User: The target is a cellulose binding domain-containing protein from Actinomycetes.

Target sequence: MCTVTVKVDTSWQGGFQASVTIKNTGTTPIDDWYVSWTMPSGVTISQGWNGTFMQSGTTAMVHAPSWNSTLAPGATATAGFLGSNPSSSPPTPT

Starting minibinder: DEIFEVDRSEFRRAERAARDGGEAPEFRARDENGRPWNLFVFYDRSSGRYVFLFINIETNEAIPVRDPARIRLRQ

Modelled complex:
């Protein structure tokens, strides 16, 4: 089982750069790992790295790249993306 | 370890764009084997430091640069 953590590392007017941490919380290796998360409304992924990114509406997902496709138990992978939201004001803290 | 060659004026333009809150433009860098990479530059406001990412165009692998000796500015 994999968990996903998405963190906005840097933001600017109309966009942001986020990191995605994928962790295998199980006891067996996971091949071809794949995770999904929910994005704010109006955000699109314009670029991604260290994984193959897909988006449908507010659902985003990243699939393992061929060169980093296996996660040992307790291991993590880190991918990243640029998000675009041209209607967005500065990020809202929570 | 790989050394990346980047045009000096483009590198400085990317630094300015990141500092002003804009995303670094896509431009090419090359490793020692001539393979193409894109450079993205981000400004980490909490530390006041730039983060440099080289992304391999063919594989989509990203290499963060922590060591300035790995970047060679042309011109």
């Amino acid at each position: 089982m994999c968990t996903v953590t998405v963190k906005v590392d840097t933001s600017w007017q109309g966009g942001f750069q986020a990191s995605v941490t994928i962790k295998n919380t199980g006891t067996t290796p996971i091949d071809d790992w794949y995770v999904s998360w929910t994005m704010p409304s109006g955000v699109t992924i314009s670029q991604g790295w260290n994984g193959t990114f897909m988006q449908s509406g507010t659902t985003a997902m990243v699939h393992a790249p061929s060169w980093n496709s296996t996660l040992a138990p307790g291991a993590t992978a880190t991918a990243g993306f640029l998000g675009s939201n041209p209607s967005s004001s500065p990020p809202t803290p929570t | 370890d790989e050394i990346f060659e980047v045009d000096r004026s483009e590198f400085r333009r990317a630094e300015r764009a990141a500092r002003d809150g804009g995303e670094a433009p896509e431009f090419r860098a090359r490793d020692e084997n001539g393979r193409p990479w894109n450079l993205f530059v981000f400004y980490d406001r909490s530390s006041g430091r730039y983060v440099f990412l080289f992304i391999n165009i063919e594989t989509n692998e990203a290499i963060p640069v922590r060591d300035p000796a790995r970047i060679r500015l042309r011109q």

Advisor: All structures and binding outcomes here are computed, and none has been checked by experiment.

User: The first round puts methionine in place of the binder's Ile55, on strand 4. What happens?

Advisor: The starting design has no reliable docked position, so Ile55 has no known partners. Predicted affinity falls. The variant cannot be placed either, leaving no contacts to explain why. The starting design remains the template, the best so far and the base for the next mutation.

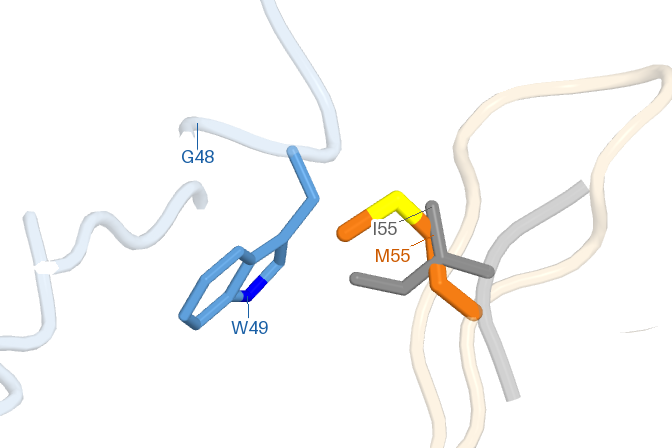
Methionine (orange) in place of Ile55 (gray), with target Gly48 and Trp49 (blue). Only one of the repeated predictions is pictured each time, with dashes for its possible hydrogen bonds; the text follows the consensus of the predictions, so the two can differ.

User: What about arginine in place of Gly22?

Advisor: This loop glycine likewise has no known partners. Predicted affinity rises, and the variant becomes the template. A docked arrangement emerges, with Arg22 just grazing target Trp12. That seems too little to explain the gain, so replacing a flexible glycine may also steady the loop.

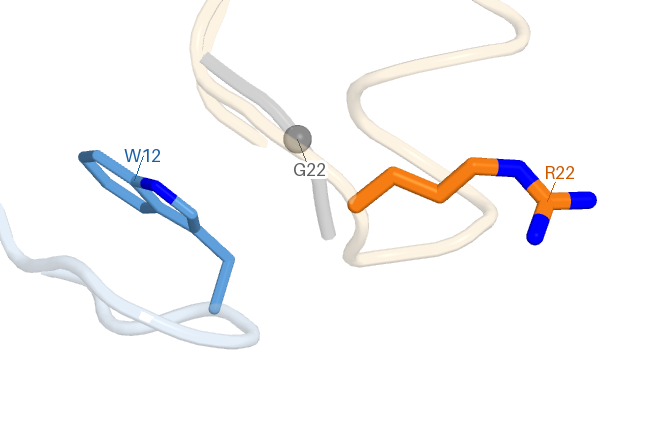
Arginine in place of Gly22, with target Trp12.

User: Next come arginine in place of Phe40 and glutamine in place of Glu61.

Advisor: Phe40, on strand 3, rests against target Gln47 and Leu82, and Glu61, on strand 5, against target Trp67. Predicted affinity rises sharply, and both mutations enter the template. Arg40 hydrogen-bonds to Gln47 while still covering Leu82, and Gln61 stays against Trp67. Binder Glu23 replaces Ala24 against target Trp12, and binder Asn60 loses a bond to the backbone of target Gly51. The new hydrogen bond or the removal of a charge beside Trp67 could help, but their effects cannot be separated here.

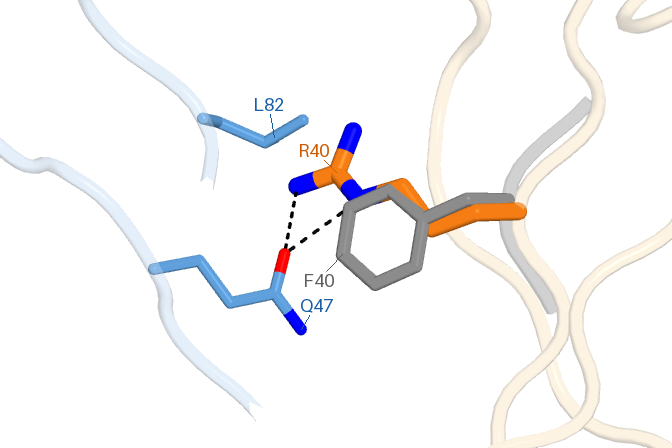
Arginine in place of Phe40, with target Gln47 and Leu82.

User: And methionine in place of Arg22, tyrosine in place of Phe42 and phenylalanine in place of Tyr43?

Advisor: Arg22 brushes target Trp12. On strand 3, Phe42 nestles among target Thr10, Trp12, Gln17 and Leu82, while Tyr43 skims Thr10. Predicted affinity falls steeply, and the binder no longer docks reliably. An added hydroxyl may fit badly in the site around Phe42, though any of the three could be responsible.

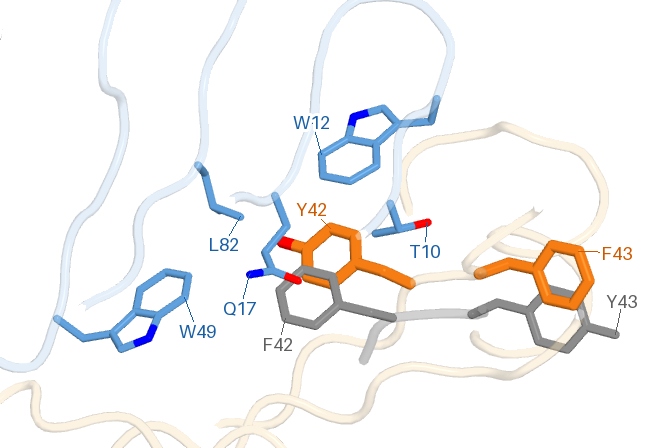
Tyrosine in place of Phe42 and phenylalanine in place of Tyr43, with target Thr10, Trp12, Gln17, Trp49 and Leu82.

User: How about proline in place of Phe42, histidine in place of Ile55 and isoleucine in place of Gln61?

Advisor: Phe42 occupies that same site, Ile55 lightly touches target Gln47 and Trp49, and Gln61 lies against target Trp67. There is a large fall in predicted affinity, with no dependable placement. Proline removes the aromatic ring and tends to disrupt strands, making it a plausible but unproven cause.

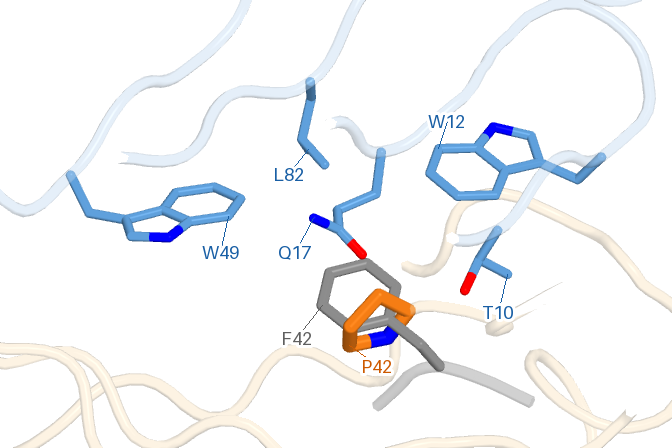
Proline in place of Phe42, laid onto the template's pose, with target Thr10, Trp12, Gln17, Trp49 and Leu82.

User: What do leucine in place of Glu23 and tyrosine in place of Arg40 do?

Advisor: Loop residue Glu23 leans on target Trp12, while Arg40 bonds to target Gln47 and covers Leu82. Predicted affinity holds about steady, so the template stays. Leu23 reaches both Trp12 and Leu82, and Tyr40 lies against Gln47 and Leu82, keeping a hydrogen bond to Gln47. Tyrosine apparently can fill much the same role as arginine.

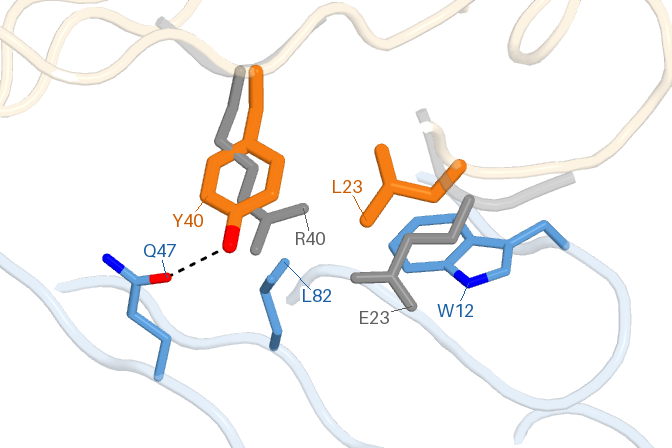
Tyrosine in place of Arg40 and leucine in place of Glu23, with target Trp12, Gln47 and Leu82.

User: What if threonine goes in place of Tyr43?

Advisor: Tyr43 makes only glancing contact with target Thr10. Predicted affinity falls a long way, and the docking becomes uncertain. So light a contact does not explain this; the tyrosine may support the binder's own fold next to Phe42.

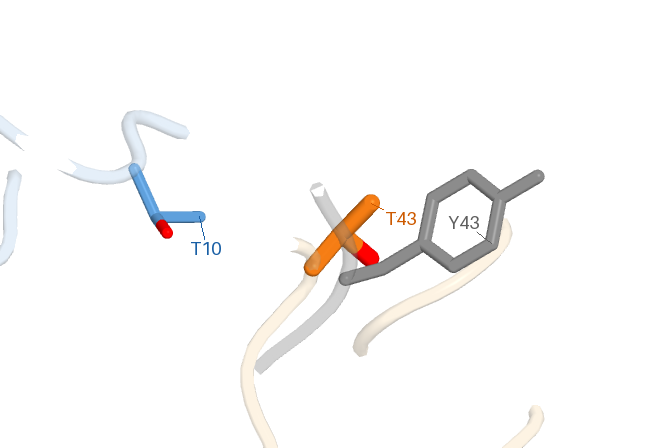
Threonine in place of Tyr43, laid onto the template's pose, with target Thr10.

User: The next round has leucine in place of Glu26, leucine in place of Arg40 and asparagine in place of Gln61.

Advisor: Loop residue Glu26 and Arg40 both hydrogen-bond to target Gln47, Arg40 also covers Leu82, and Gln61 meets Trp67. Predicted affinity falls heavily. Leu26 only grazes Gln47, Leu40 sits against Trp49 and Leu82, and Asn61 retains Trp67. Binder Asn60 regains its bond to target Gly51, but binder Gly21 and Phe42 lose target Gln13 and Thr10, respectively. Leaving Gln47 without either polar partner probably contributes.

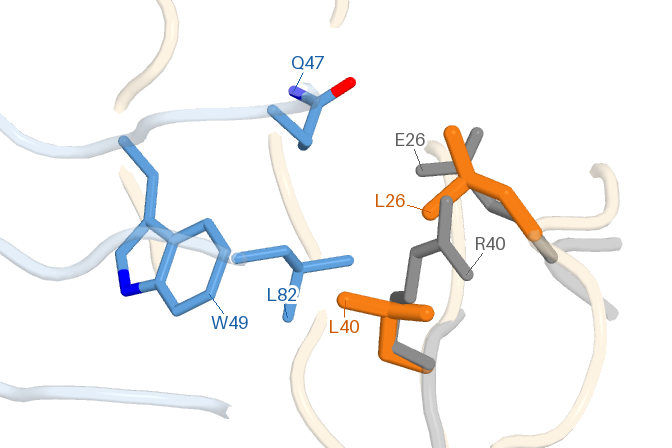
Leucine in place of both Arg40 and Glu26, with target Gln47, Trp49 and Leu82.

User: And asparagine in place of Ile55?

Advisor: Ile55 sits at the fringe of target Gln47 and Trp49. Predicted affinity falls sharply, and no trustworthy complex emerges. Since methionine also lowered the prediction, albeit in the starting design, isoleucine's branched, strand-favoring shape may matter along with its hydrophobicity.

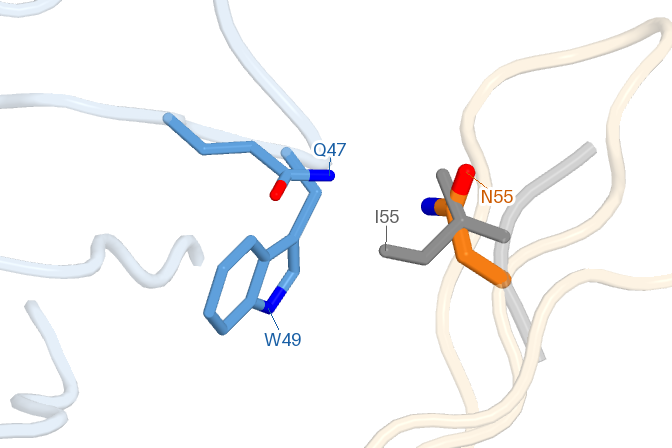
Asparagine in place of Ile55, with target Gln47 and Trp49.

User: What follows from leucine in place of Phe42 and glycine in place of Ala62?

Advisor: Phe42 contacts target Thr10, Trp12, Gln17 and Leu82. Ala62, on strand 5, touches target Trp49 and bonds through its backbone to Asn50. Predicted affinity falls. Leu42 keeps only Trp12 and Gln17, while Gly62 keeps the backbone bond but loses Trp49. Leucine may be too small for its site, although the glycine's share is unknown.

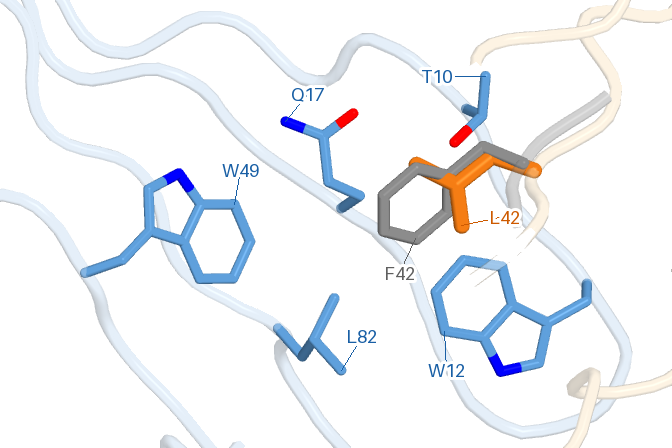
Leucine in place of Phe42, with target Thr10, Trp12, Gln17, Trp49 and Leu82.

User: How does tyrosine in place of Asn60 fare?

Advisor: Asn60, on strand 5, hydrogen-bonds to the backbone of target Gly48, lies against Trp49 and pairs backbone to backbone with Asn50. The fall in predicted affinity is large, and the binder has no settled position. A small amide seems suited to this close approach to the target's backbone, where a bulky ring probably cannot fit.

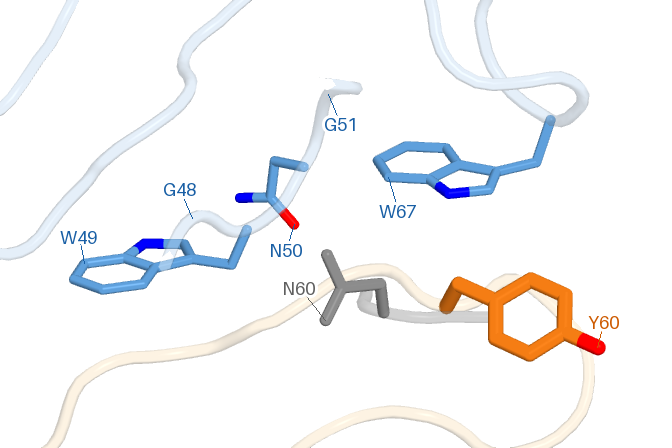
Tyrosine in place of Asn60, with target Gly48, Trp49, Asn50, Gly51 and Trp67.

User: What about arginine in place of Ser9 and leucine in place of Glu23?

Advisor: Ser9, in helix 1, has no lasting contact with the target, and Glu23 rests on target Trp12. Predicted affinity is essentially unchanged, and neither mutation is kept. Arg9 finds no steady partner. Leu23 adds target Leu82, but binder Gly21 loses target Gln13 and binder Phe42 loses Thr10, perhaps offsetting that addition.

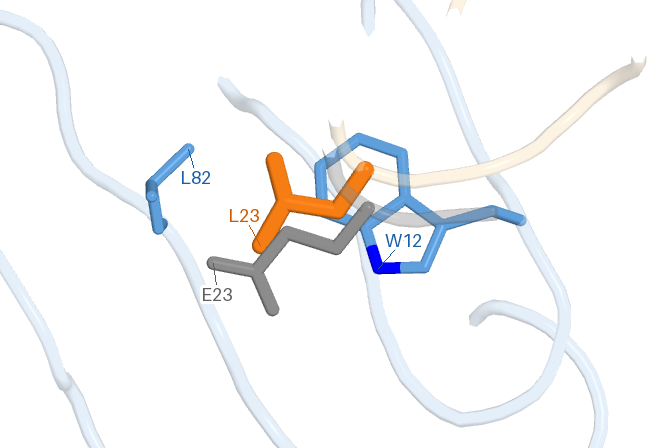
Leucine in place of Glu23, with target Trp12 and Leu82.

User: Suppose leucine in place of Glu23 is paired with leucine in place of Phe42.

Advisor: Both original residues touch target Trp12, and Phe42 also reaches Thr10, Gln17 and Leu82. Predicted affinity falls markedly. Leu23 contacts only Trp12, and Leu42 only Gln17. Because Leu23 is tolerated in other combinations, losing the phenylalanine ring is the likelier cause.

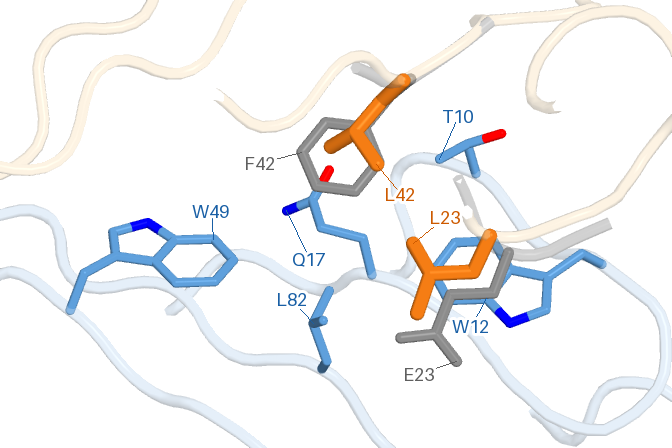
Leucine in place of both Phe42 and Glu23, with target Thr10, Trp12, Gln17, Trp49 and Leu82.

User: Then threonine in place of Glu23, proline in place of Glu26 and glutamate in place of Gln61?

Advisor: The original residues engage target Trp12, Gln47 and Trp67, respectively. Down goes predicted affinity, by a wide margin, and the binder cannot be placed with confidence. Proline cannot supply Glu26's hydrogen bond, and glutamate restores a charge beside Trp67, but no single cause is isolated.

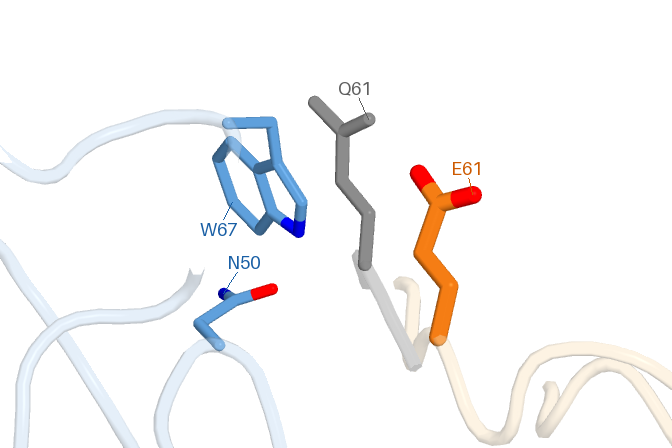
Glutamate in place of Gln61, with target Asn50 and Trp67.

User: What does tyrosine in place of Arg40 do alone?

Advisor: Arg40 bonds to target Gln47 and covers Leu82. Predicted affinity stays about level, and the template keeps arginine. Tyr40 touches both residues, this time without the hydrogen bond. Binder Asn60 gains bonds to the backbone of target Asn50 and Gly51, and binder Ala24 replaces Glu23 against Trp12. Arginine's bond thus appears dispensable, perhaps because these other contacts compensate.

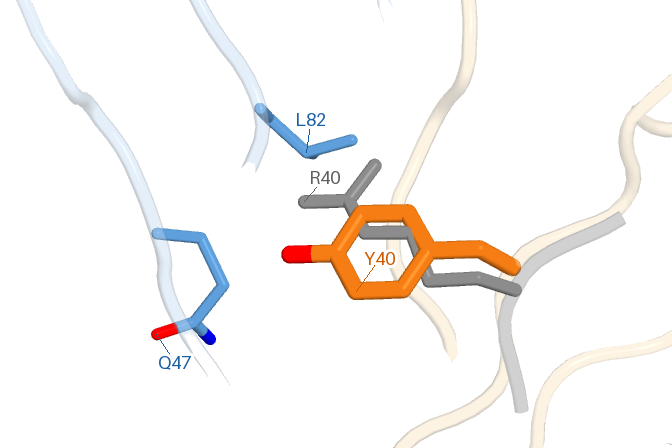
Tyrosine in place of Arg40, with target Gln47 and Leu82.

User: How about leucine in place of Glu23, glycine in place of Ala62 and isoleucine in place of Pro64?

Advisor: Glu23 touches target Trp12, Ala62 touches Trp49 and bonds to Asn50, and Pro64, on strand 5, has no regular partner. Predicted affinity rises, and all three join the template. Leu23 spans Trp12 and Leu82, Gly62 keeps only the backbone bond to Asn50, and Ile64 makes no sustained target contact. Leu23 brought no gain in earlier combinations, so replacing proline may help by regularizing the strand, though no round tests that alone.

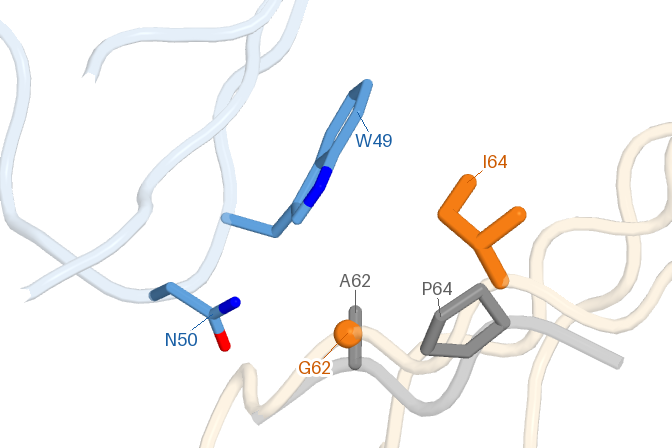
Glycine in place of Ala62 and isoleucine in place of Pro64, with target Trp49 and Asn50.

User: Now valine in place of Gly21, histidine in place of Leu23 and threonine in place of Ile55.

Advisor: Loop residue Gly21 pairs its backbone with that of target Gln13, Leu23 spans Trp12 and Leu82, and Ile55 now rests against Trp49. Predicted affinity falls considerably. Val21 merely brushes Trp12 and Gln13, His23 has no steady partner, and binder Glu26 loses its bond to target Gln47. Thr55 still meets Trp49, so the loop's lost grip is a plausible explanation.

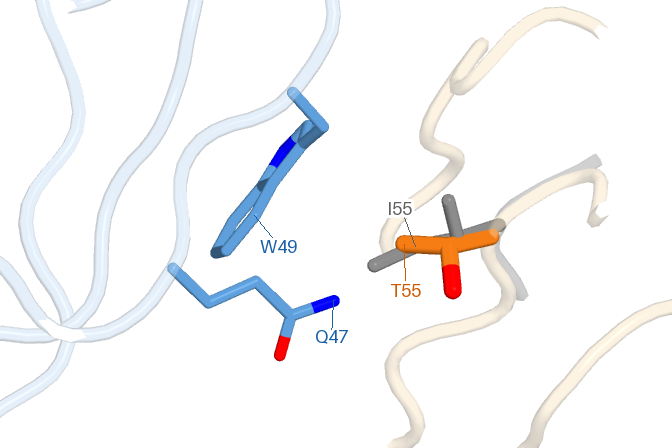
Threonine in place of Ile55, with target Gln47 and Trp49.

User: And isoleucine in place of Leu23, methionine in place of Glu26 and glutamate in place of Phe42?

Advisor: Leu23 and Phe42 share target Trp12 and Leu82, Phe42 also meets Thr10 and Gln17, and Glu26 bonds to Gln47. Predicted affinity falls steeply, and the binder shifts position. Ile23 disengages, Met26 only skims Gln47, and Glu42 retains just Trp12. Binder Leu53 picks up Leu82 and binder Ile64 picks up Gln17 and Trp49, but the Gly21 and Arg40 hydrogen bonds and Asn60's contact with Trp49 disappear. A charge in the phenylalanine's largely hydrophobic site probably contributes.

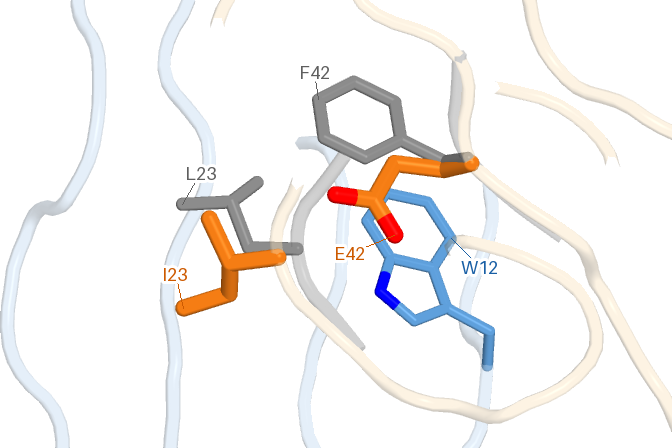
Glutamate in place of Phe42 and isoleucine in place of Leu23, with target Trp12 and the old binder laid onto the new pose.

User: Which design is best overall?

Advisor: The template carrying Arg22, Leu23, Arg40, Gln61, Gly62 and Ile64. Its predicted affinity is far above that of the start, and its interface is modelled with confidence.

Final sequence: DEIFEVDRSEFRRAERAARDGRLAPEFRARDENGRPWNLRVFYDRSSGRYVFLFINIETNQGIIVRDPARIRLRQ

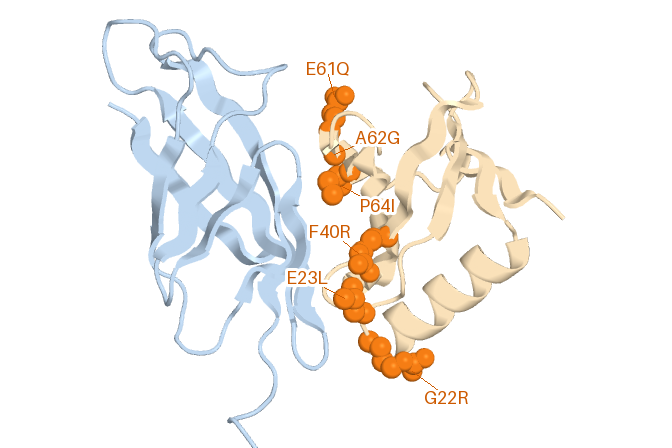
The final complex, with the target pale blue, the binder pale orange and side chains that differ from the start as orange spheres.

User: What does this target want from a binder?

Advisor: The predictions favor hydrophobic cover for its exposed tryptophans, edged with hydrogen bonds. Binder Phe42 fills the site formed by target Thr10, Trp12, Gln17 and Leu82, with Leu23 alongside. Binder Leu53 and Ile55 cover target Trp49, and neutral Gln61 and the backbone of Thr59 engage target Trp67.

Target Gln47 is best served by a polar partner such as binder Glu26, plus a large side chain at position 40, arginine or tyrosine, that also reaches Leu82. Binder Asn60 supplies a compact amide for the backbone of target Gly48, while the backbones of binder Asn60 and Gly62 bond to target Asn50, and that of Gly21 to target Gln13.

The predictions disfavor bulk at binder position 60, asparagine at 55 and threonine at 43, even though the last two positions touch the target only lightly when tested. They also argue against replacing Phe42 or Glu26, although that evidence comes entirely from combined mutations.